Side-chain changes in an antibody Fv modelled against a Bacteroidota sorting domain protein

The target was a secretion system C-terminal sorting domain-containing protein from Bacteroidota.

Target sequence: MKKNYLLIIVLLTSTLSFGQLSNSEPRNGYNQIDGFAVYPNPITNGSFRISFTQGTTKELKVYDMLGKLVLAKNVRRNVLIKVDKLNPGIYILRVEEDGKKATRKLVIE

Starting Fv, with heavy (HC) and light (LC) chains each numbered sequentially: VH: EVQLVESGGGLVQPGGSLRLSCEASEIIGDLPLMNWVRQAPGKGLEWVSIIGAFDKINYADSVKGRFTISRDNSKNTMYLQMNSLRAEDTAVYYCARMGFGTYFDFWGQGTLVTVSS VL: QSVLTQPPSVSAAPGQKVTISCSGSSSNIGSNGVSWYQQLPGTAPKLLIYDNNKRPSGIPDRFSGSKSGTSATLGITGLQTGDEADYYCGTYGGSDSPLVFGGGTKLTVL

Computed backbone of the complex, before any changes:
């Protein structure tokens, strides 16, 4: 139940993000990475999990709202990302794999 | 390819106002990081203002309280309202889209603002 | 006064190589990606390099970028007369400024 709800939330968040992101990125390019999911969001306990279908290396980056890079990591599979050192607020997660890109709004409480 | 076109520059007296526009060929929404960058004649580039992700706004200290950035997504247009203009505001004003990681990937051709008596 | 220091000018002959330096600090260049811009006479700036060493589509590989410590370098090989321009580096400017530029370098191709 919760995992299906989290997938629906990620899809709804992704849809909302795409609606808000369309000005600078082609709509076709906002989520080009299979199985890309982020949860929980909002982040309440200083960490979130990110998952993918394929085990290939992905470049994961988190930016603040003015575009400053605040976290960078290379990941292959499902991974827990700690953000407990980031201030509460709104951030942008971007993931890149071989030219494919995905973008999500992150909310840290 | 994003195309950016500025307009609204001109000659104005000190203390006057101008409103610059930047029209984009694609929708500029909450996540495009849109900027104004200026260049005084014969000088280098100076960042002026950003309307960032989810309308986060900031200004260079030299223009805070006098300049206001905004956007109208229904018109794909960003604006810079410039009040209380000074001679040192004389410059070509560029609109520029910023990619994440703080770099400008697309620039307009600029609009000249001259502040002179 | 620029927090990023570039030489005011450089020159080299056609076909040669030139480098342009950009010196900053641990809080800007040392911790953040560097970008480079070309401004041909009478035109708007154009992005040449982002994220230290990446080229956007359409920029030939004779333009290269690198970063070491608190300094960044733009390299241009196979110089052409059309490369005469002003070149600016840029990086994160601090909490009050998302980006700061170097003072610019005028490249002359002799």
């Amino acid at each position: 139940m919760k995992k299906n709800y989290l997938l629906i939330i990620v899809l709804l968040t992704s849809t909302l993000s795409f609606g808000q992101l369309s000005n600078s990125e082609p709509r076709n390019g906002y989520n080009q990475i299979d199985g890309f999911a982020v949860y929980p969001n909002p982040i309440t306990n200083g960490s979130f999990r990110i998952s993918f279908t394929q085990g290939t290396t992905k470049e994961l980056k988190v930016y603040d709202m003015l575009g400053k890079l605040v976290l960078a990591k290379n990941v292959r599979r499902n991974v827990l990302i700690k953000v407990d050192k980031l201030n509460p607020g709104i951030y942008i997660l971007r993931v890149e794999e071989d030219g494919k890109k995905a973008t999500r709004k992150l909310v840290i409480e | 390819e994003v195309q950016l076109v500025e307009s609204g520059g001109g000659l104005v007296q000190p203390g006057g106002s101008l409103r610059l526009s930047c029209e984009a060929s694609e929708i500029i929404g909450d996540l495009p990081l849109m900027n104004w960058v200026r260049q005084a004649p014969g000088k280098g580039l100076e960042w002026v203002s950003i309307i960032g992700a989810f309308d986060k706004i900031n200004y260079a200290d030299s223009v805070k309280g006098r300049f206001t950035i905004s956007r109208d997504n229904s018109k794909n247009t960003m604006y810079l309202q410039m009040n209380s203009l000074r001679a040192e505001d004389t410059a070509v004003y560029y609109c520029a889209r910023m990619g994440f990681g703080t770099y400008f990937d697309f620039w307009g051709q600029g609009t000249l603002v001259t502040v002179s008596s | 006064q620029s927090v990023l220091t570039q030489p005011p000018s450089v020159s080299a002959a056609p076909g040669q190589k030139v480098t342009i330096s950009c010196s900053g600090s641990s809080s800007n260049i040392g911790s953040n990606g560097v970008s480079w811009y070309q401004q041909l006479p009478g035109t708007a700036p154009k992005l040449l390099i982002y994220d230290n060493n990446k080229r956007p589509s359409g920029i030939p590989d004779r333009f290269s970028g690198s970063k070491s410590g608190t300094s960044a370098t733009l390299g241009i090989t196979g110089l052409q007369t059309g490369d005469e321009a002003d070149y600016y580096c840029g990086t994160y400017g601090g909490s009050d400024s998302p980006l700061v530029f170097g003072g610019g370098t005028k490249l002359t191709v002799l």

All structures and binding outcomes described here were computed predictions, and none was measured in an assay.

The first step applied HC p.Gly101Ile to the starting design, which served as the initial reference. Gly101, in CDR-H3, formed a backbone-to-backbone hydrogen bond with target Gly67. The change was predicted to be severely damaging, and the variant could not be placed reliably. Such a close approach of main chains probably left little room for a branched side chain.

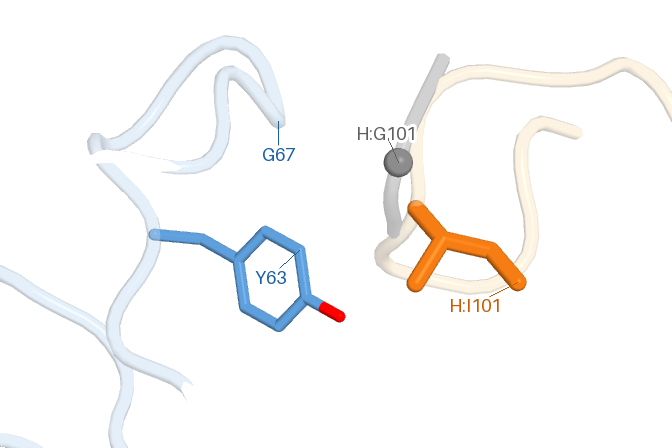
HC p.Gly101Ile overlaid on the reference pose near target Tyr63 and Gly67, with the old side chain gray, the new one orange and target residues blue. The close-ups each come from a single predicted structure, whose polar contacts are dashed; the text follows the consensus of the predictions, so the two can differ.

In step 2, LC p.Asn32Arg replaced a CDR-L1 residue that was hydrogen-bonded to target Lys68. Predicted affinity decreased, and the binding mode became uncertain. Arginine may have been unsuitable because it brought a long, positively charged side chain close to a lysine.

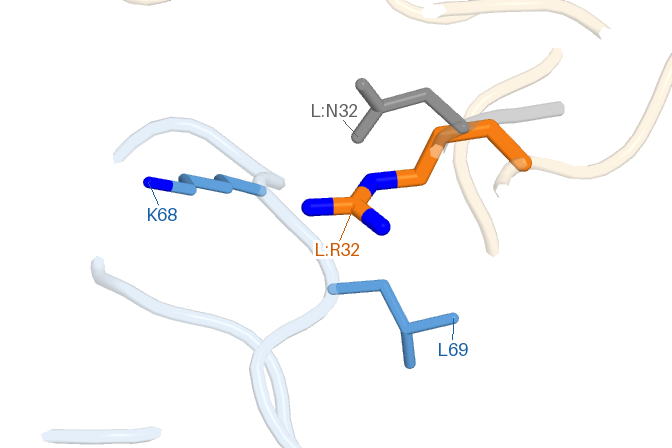
LC p.Asn32Arg with target Lys68 and Leu69.

Step 3, LC p.Tyr92Val, altered a CDR-L3 residue that lay against the same target lysine. It was predicted to be neutral, and the reference was retained. Valine still touched Lys68, although the pose shifted and HC Thr102 lost contact with target Gly67. A small nonpolar group apparently served about as well as the ring.

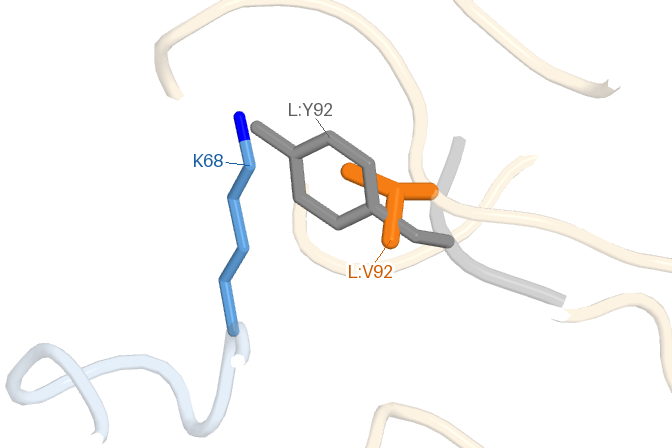
LC p.Tyr92Val with target Lys68.

Step 4 combined HC p.Leu31Gln + p.Phe54Ile. Leu31 of CDR-H1 rested on target Ile92, while Phe54 of CDR-H2 covered target Met65, Ile90, Ile92 and Lys105. The pair underperformed badly in silico and yielded no dependable pose. Either added polarity or loss of the aromatic ring could have weakened packing on this largely hydrophobic patch.

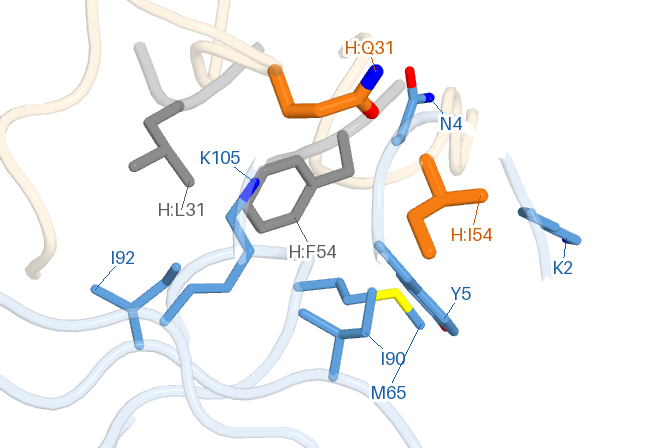
HC p.Leu31Gln + p.Phe54Ile, with target residues including Met65, Ile90, Ile92 and Lys105.

HC p.Ile50Leu, in step 5, exchanged a CDR-H2 residue in contact with target Leu66 for its isomer. This was predicted to be deleterious, and the complex was poorly defined. Since hydrophobicity hardly differed, the shape of the side chain probably mattered.

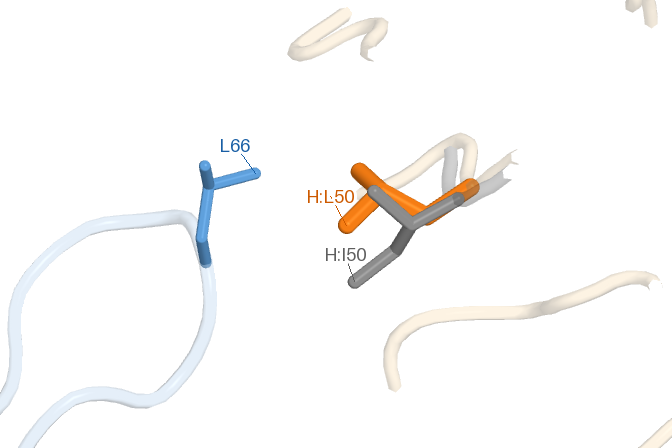
HC p.Ile50Leu overlaid on the reference pose beside target Leu66.

Step 6 introduced HC p.Leu31Val + p.Phe100Pro. Leu31 touched target Ile92, and Phe100 of CDR-H3 lay across target Tyr63, Gly67, Ile92 and Arg94. Predicted affinity fell, with no clear binding mode. Proline removed a broad ring and may have distorted the loop next to HC Gly101, but the shorter valine could also have contributed.

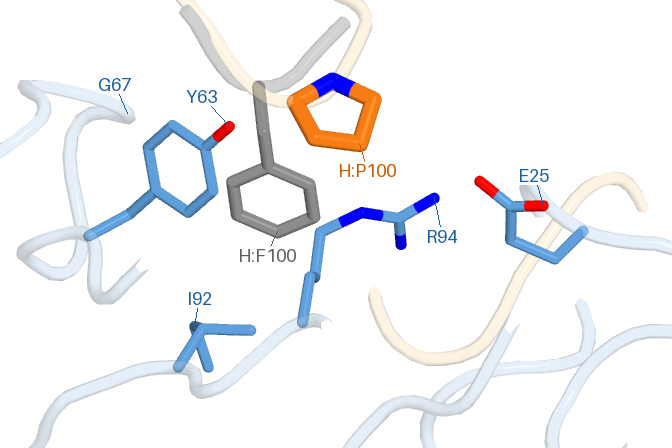
The p.Phe100Pro change in HC, overlaid on the reference pose near target Tyr63, Gly67, Ile92 and Arg94.

In step 7, HC p.Glu26Tyr + p.Gly101Met changed a CDR-H1 residue without a persistent target contact and the glycine bonded to the backbone of target Gly67. The combination was predicted to be highly deleterious, and its placement was unreliable. This agreed with the crowding at position 101 inferred from step 1, although an effect of Tyr26 could not be excluded.

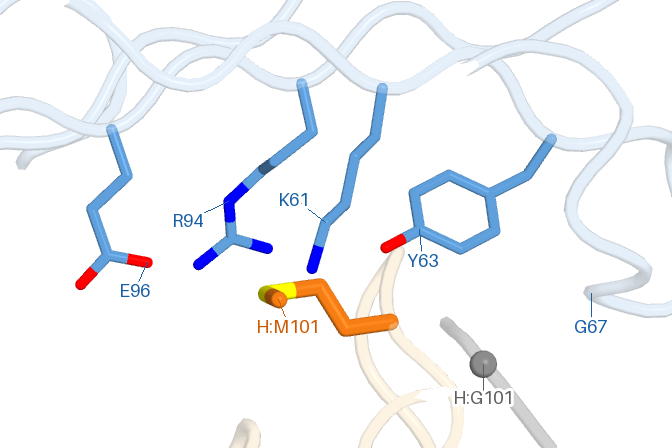
HC p.Gly101Met, with target residues including Tyr63, Gly67 and Arg94.

Step 8, HC p.Phe100Tyr, added a hydroxyl to the ring that contacted target Tyr63, Gly67, Ile92 and Arg94. The variant outperformed the reference in silico and replaced it. Tyr100 remained against Tyr63, Gly67 and Arg94, though no longer Ile92. The hydroxyl may have suited the partly polar surroundings, but no new hydrogen bond appeared to account for the gain.

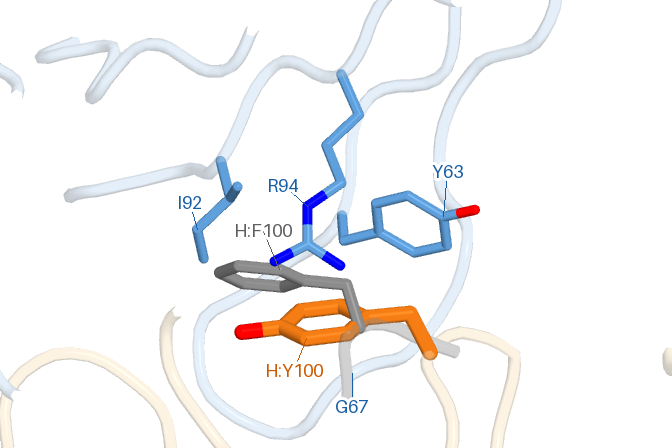
HC p.Phe100Tyr with target Tyr63, Gly67, Ile92 and Arg94.

Step 9 paired HC p.Ile50Phe + LC p.Tyr92Asn, at residues touching target Leu66 and Lys68, respectively. Predicted affinity decreased sharply, and no trustworthy pose emerged. The ring may have been too bulky for a site where even leucine had fared poorly, or asparagine too polar to lie along the lysine.

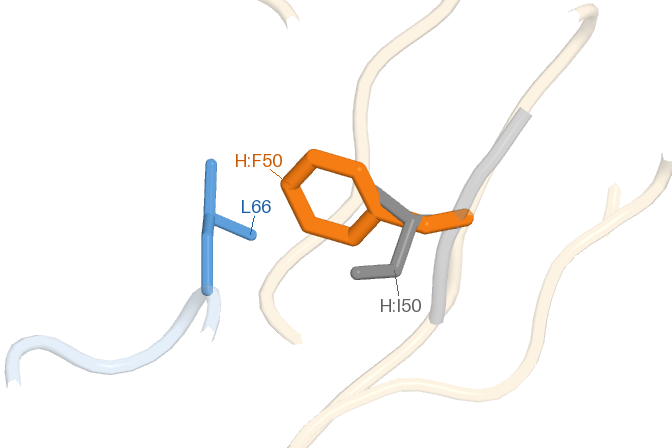
HC p.Ile50Phe overlaid on the reference pose beside target Leu66.

HC p.Gly52Asp followed in step 10, at a CDR-H2 glycine that only grazed target Met65. It was predicted to be strongly damaging and left the binding mode unresolved. A carboxylate was probably hard to accommodate, in both size and charge, beside the nonpolar target residues Met65 and Leu66.

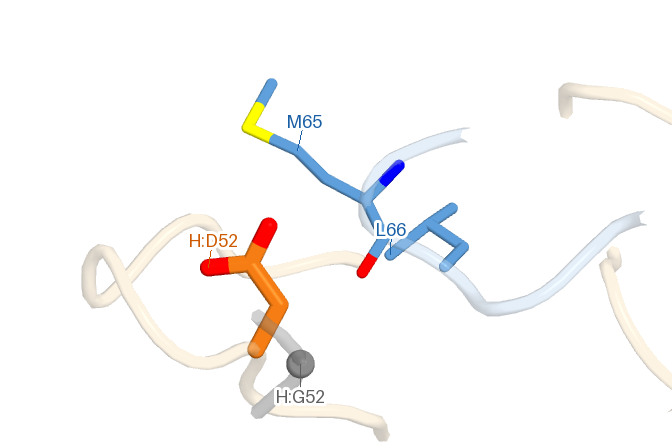
HC p.Gly52Asp overlaid on the reference pose near target Met65 and Leu66.

Step 11 tested HC p.Asp55Ser + LC p.Tyr92Glu. Asp55 of CDR-H2 had no consistent target partner, whereas Tyr92 leaned on target Lys68. The variant greatly underperformed the reference in silico and could not be positioned with confidence. An acid offered near the lysine was thus not enough. Position 92 may have needed nonpolar surface, or Asp55 may have supported its own loop.

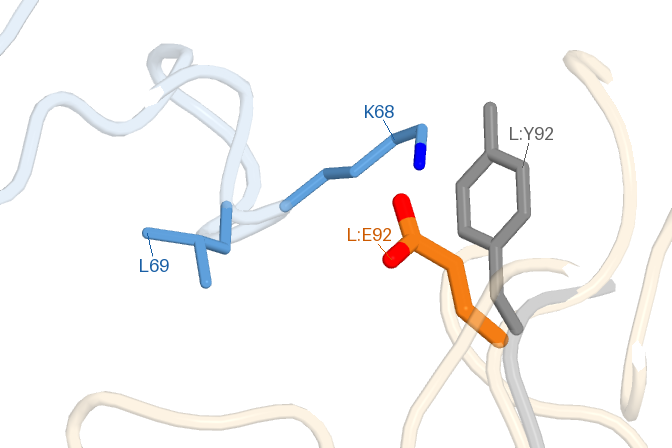
LC p.Tyr92Glu overlaid on the reference pose near target Lys68 and Leu69.

In step 12, HC p.Lys56Val shortened a CDR-H2 side chain that ran along target Met65 and Leu66. A large decrease in affinity was predicted. The pose moved, and valine contacted Met65 alone. The length or charge of lysine may have helped to hold the Fv in position on this loop.

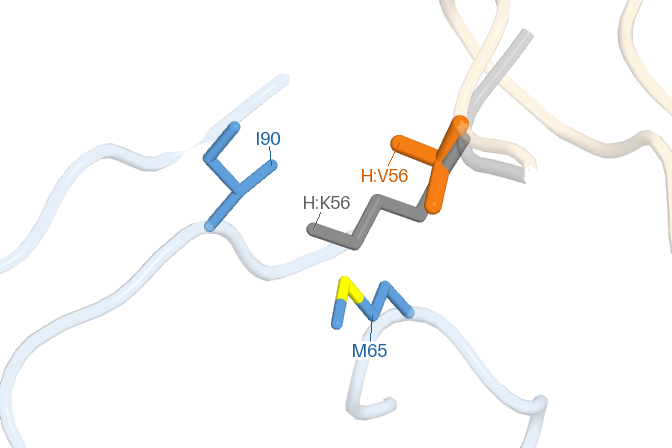
HC p.Lys56Val near target Met65 and Ile90, with the reference overlaid on the new pose.

Step 13, HC p.Gly52Ala, added a methyl group to the glycine that brushed target Met65. This was predicted to be deleterious. In a shifted pose, Ala52 met target Leu66 and HC Leu31 reached target Asn28. Taken with step 10, the result suggested that even a small side chain disturbed the fit, and that new contacts need not mean a better interface.

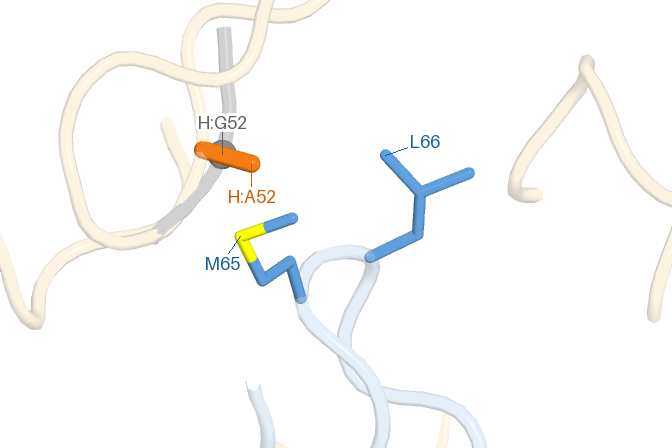
HC p.Gly52Ala with target Met65 and Leu66.

Step 14 applied HC p.Pro32Arg to a CDR-H1 residue with no stable target contact. It was predicted to be advantageous and became the reference. The pose shifted, but Arg32 also lacked a steady partner, so direct contacts did not explain the gain. Removing proline may have let the loop settle differently.

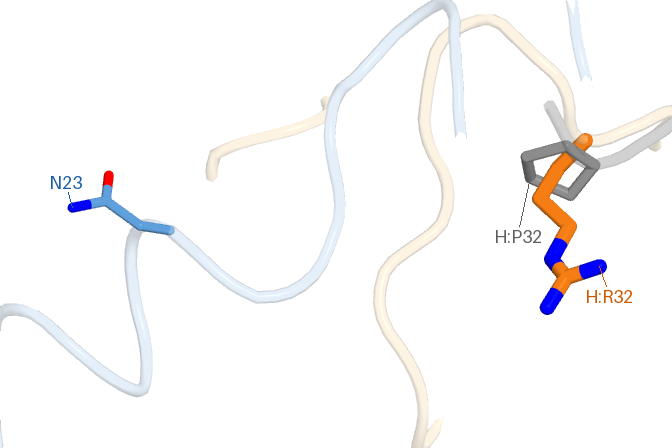
HC p.Pro32Arg with target Asn23.

Step 15 comprised HC p.Phe54Leu + p.Thr102Ala. Phe54 now rested on target Ile90, Ile92 and Lys105, and Thr102 of CDR-H3 on target Gly67. Together the changes lowered predicted affinity. In the altered pose, Leu54 touched Met65 and Ile90, and Ala102 scarcely reached Gly67. HC Leu31 gained contact with target Ile92, and LC Asp51 a salt bridge to target Lys61. However, HC Ala53 parted from Ile92, HC Tyr100 from Arg94, and LC Asn32 from Lys68. The smaller side chains probably seated the Fv less well, although their effects could not be separated.

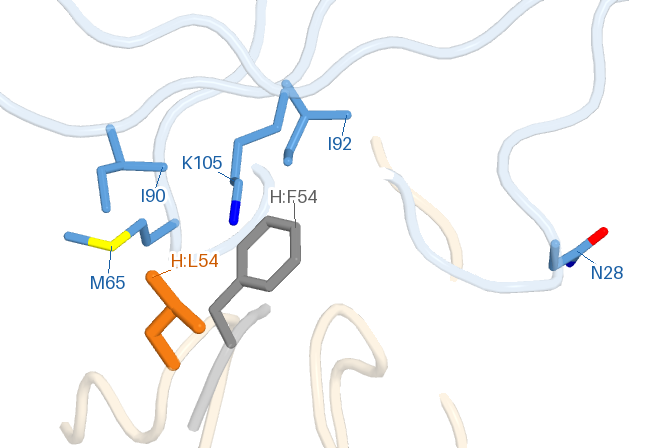
HC p.Phe54Leu, with target residues including Met65, Ile90, Ile92 and Lys105.

Step 16 returned to HC p.Lys56Val in the reference carrying Arg32, where Lys56 still lay along target Met65 and Leu66. The variant underperformed in silico, by a smaller margin than in step 12. Valine kept contact with Met65 and Leu66, but the hydrogen bond from LC Asn32 to target Lys68 disappeared. Local packing therefore did not explain the preference for lysine, which may have steadied the wider interface.

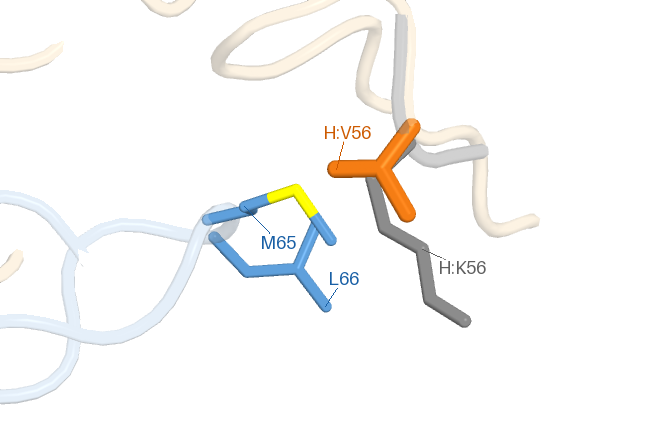
HC p.Lys56Val with target Met65 and Leu66.

Step 17 joined HC p.Gly29His + p.Thr102Asn. Gly29 of CDR-H1 made no lasting target contact, and Thr102 touched target Gly67. The pair was predicted to be beneficial and was adopted as the reference. His29 hydrogen-bonded to the backbone of target Glu25 and lay against Arg27, while Asn102 stayed beside Gly67 and hydrogen-bonded to the backbone of Leu66 and Lys68. As the pose shifted, HC Leu31 met target Arg27 and HC Arg32 met Glu25, while HC Phe54 left Ile92. Polar side chains able to engage exposed loop backbone plausibly explained the gain, but neither change was tested alone.

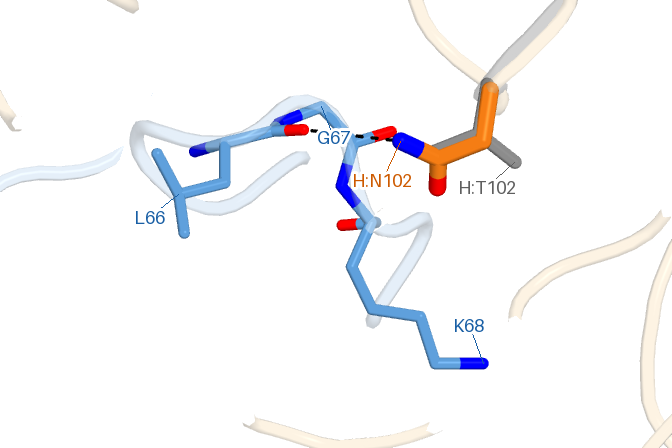
HC p.Thr102Asn near target Leu66, Gly67 and Lys68, with the reference overlaid on the new pose.

The best design overall carried HC p.Gly29His + p.Pro32Arg + p.Phe100Tyr + p.Thr102Asn, with LC unchanged. It far outperformed the starting design in silico, and its interface was modelled with confidence.

Final Fv: VH: EVQLVESGGGLVQPGGSLRLSCEASEIIHDLRLMNWVRQAPGKGLEWVSIIGAFDKINYADSVKGRFTISRDNSKNTMYLQMNSLRAEDTAVYYCARMGYGNYFDFWGQGTLVTVSS VL: QSVLTQPPSVSAAPGQKVTISCSGSSSNIGSNGVSWYQQLPGTAPKLLIYDNNKRPSGIPDRFSGSKSGTSATLGITGLQTGDEADYYCGTYGGSDSPLVFGGGTKLTVL

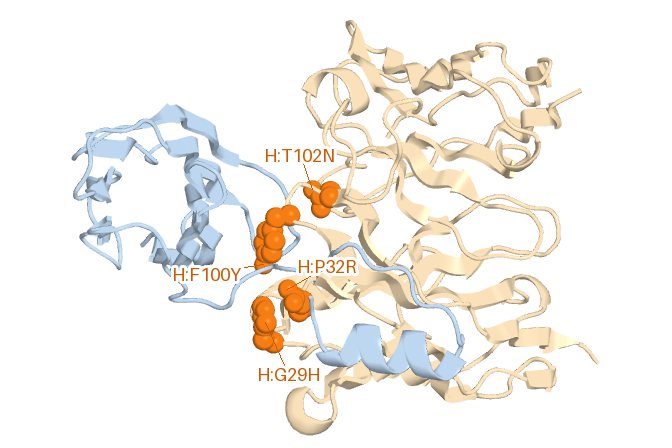
The final complex, with the target pale blue, the Fv pale orange and side chains that differ from the start as orange spheres.

Overall, the predictions favored a close fit around the target loop from Met65 to Lys68. HC Ala53 and Gly101 paired with its backbone, HC Asn102 added side-chain hydrogen bonds, and HC Ile50 and Lys56 lay against its nonpolar residues. Target Lys68 was suited by a neutral hydrogen-bonding partner at LC 32 and by tyrosine or valine at LC 92. On the adjoining strands, the predictions favored aromatic rings, with HC Tyr100 against target Tyr63 and Ile92 and HC Phe54 against Ile90 and Lys105. CDR-H1 extended the interface to the target loop around Glu25 to Asn28 through His29, Leu31 and Arg32.

The changes to avoid, on these predictions, were larger residues in place of HC Gly52 or Gly101, a differently shaped residue at HC 50, valine at HC 56 and arginine at LC 32. Loss of the ring at HC 54 or 100 and asparagine or glutamate at LC 92 were also disfavored, although that evidence came only from combined changes.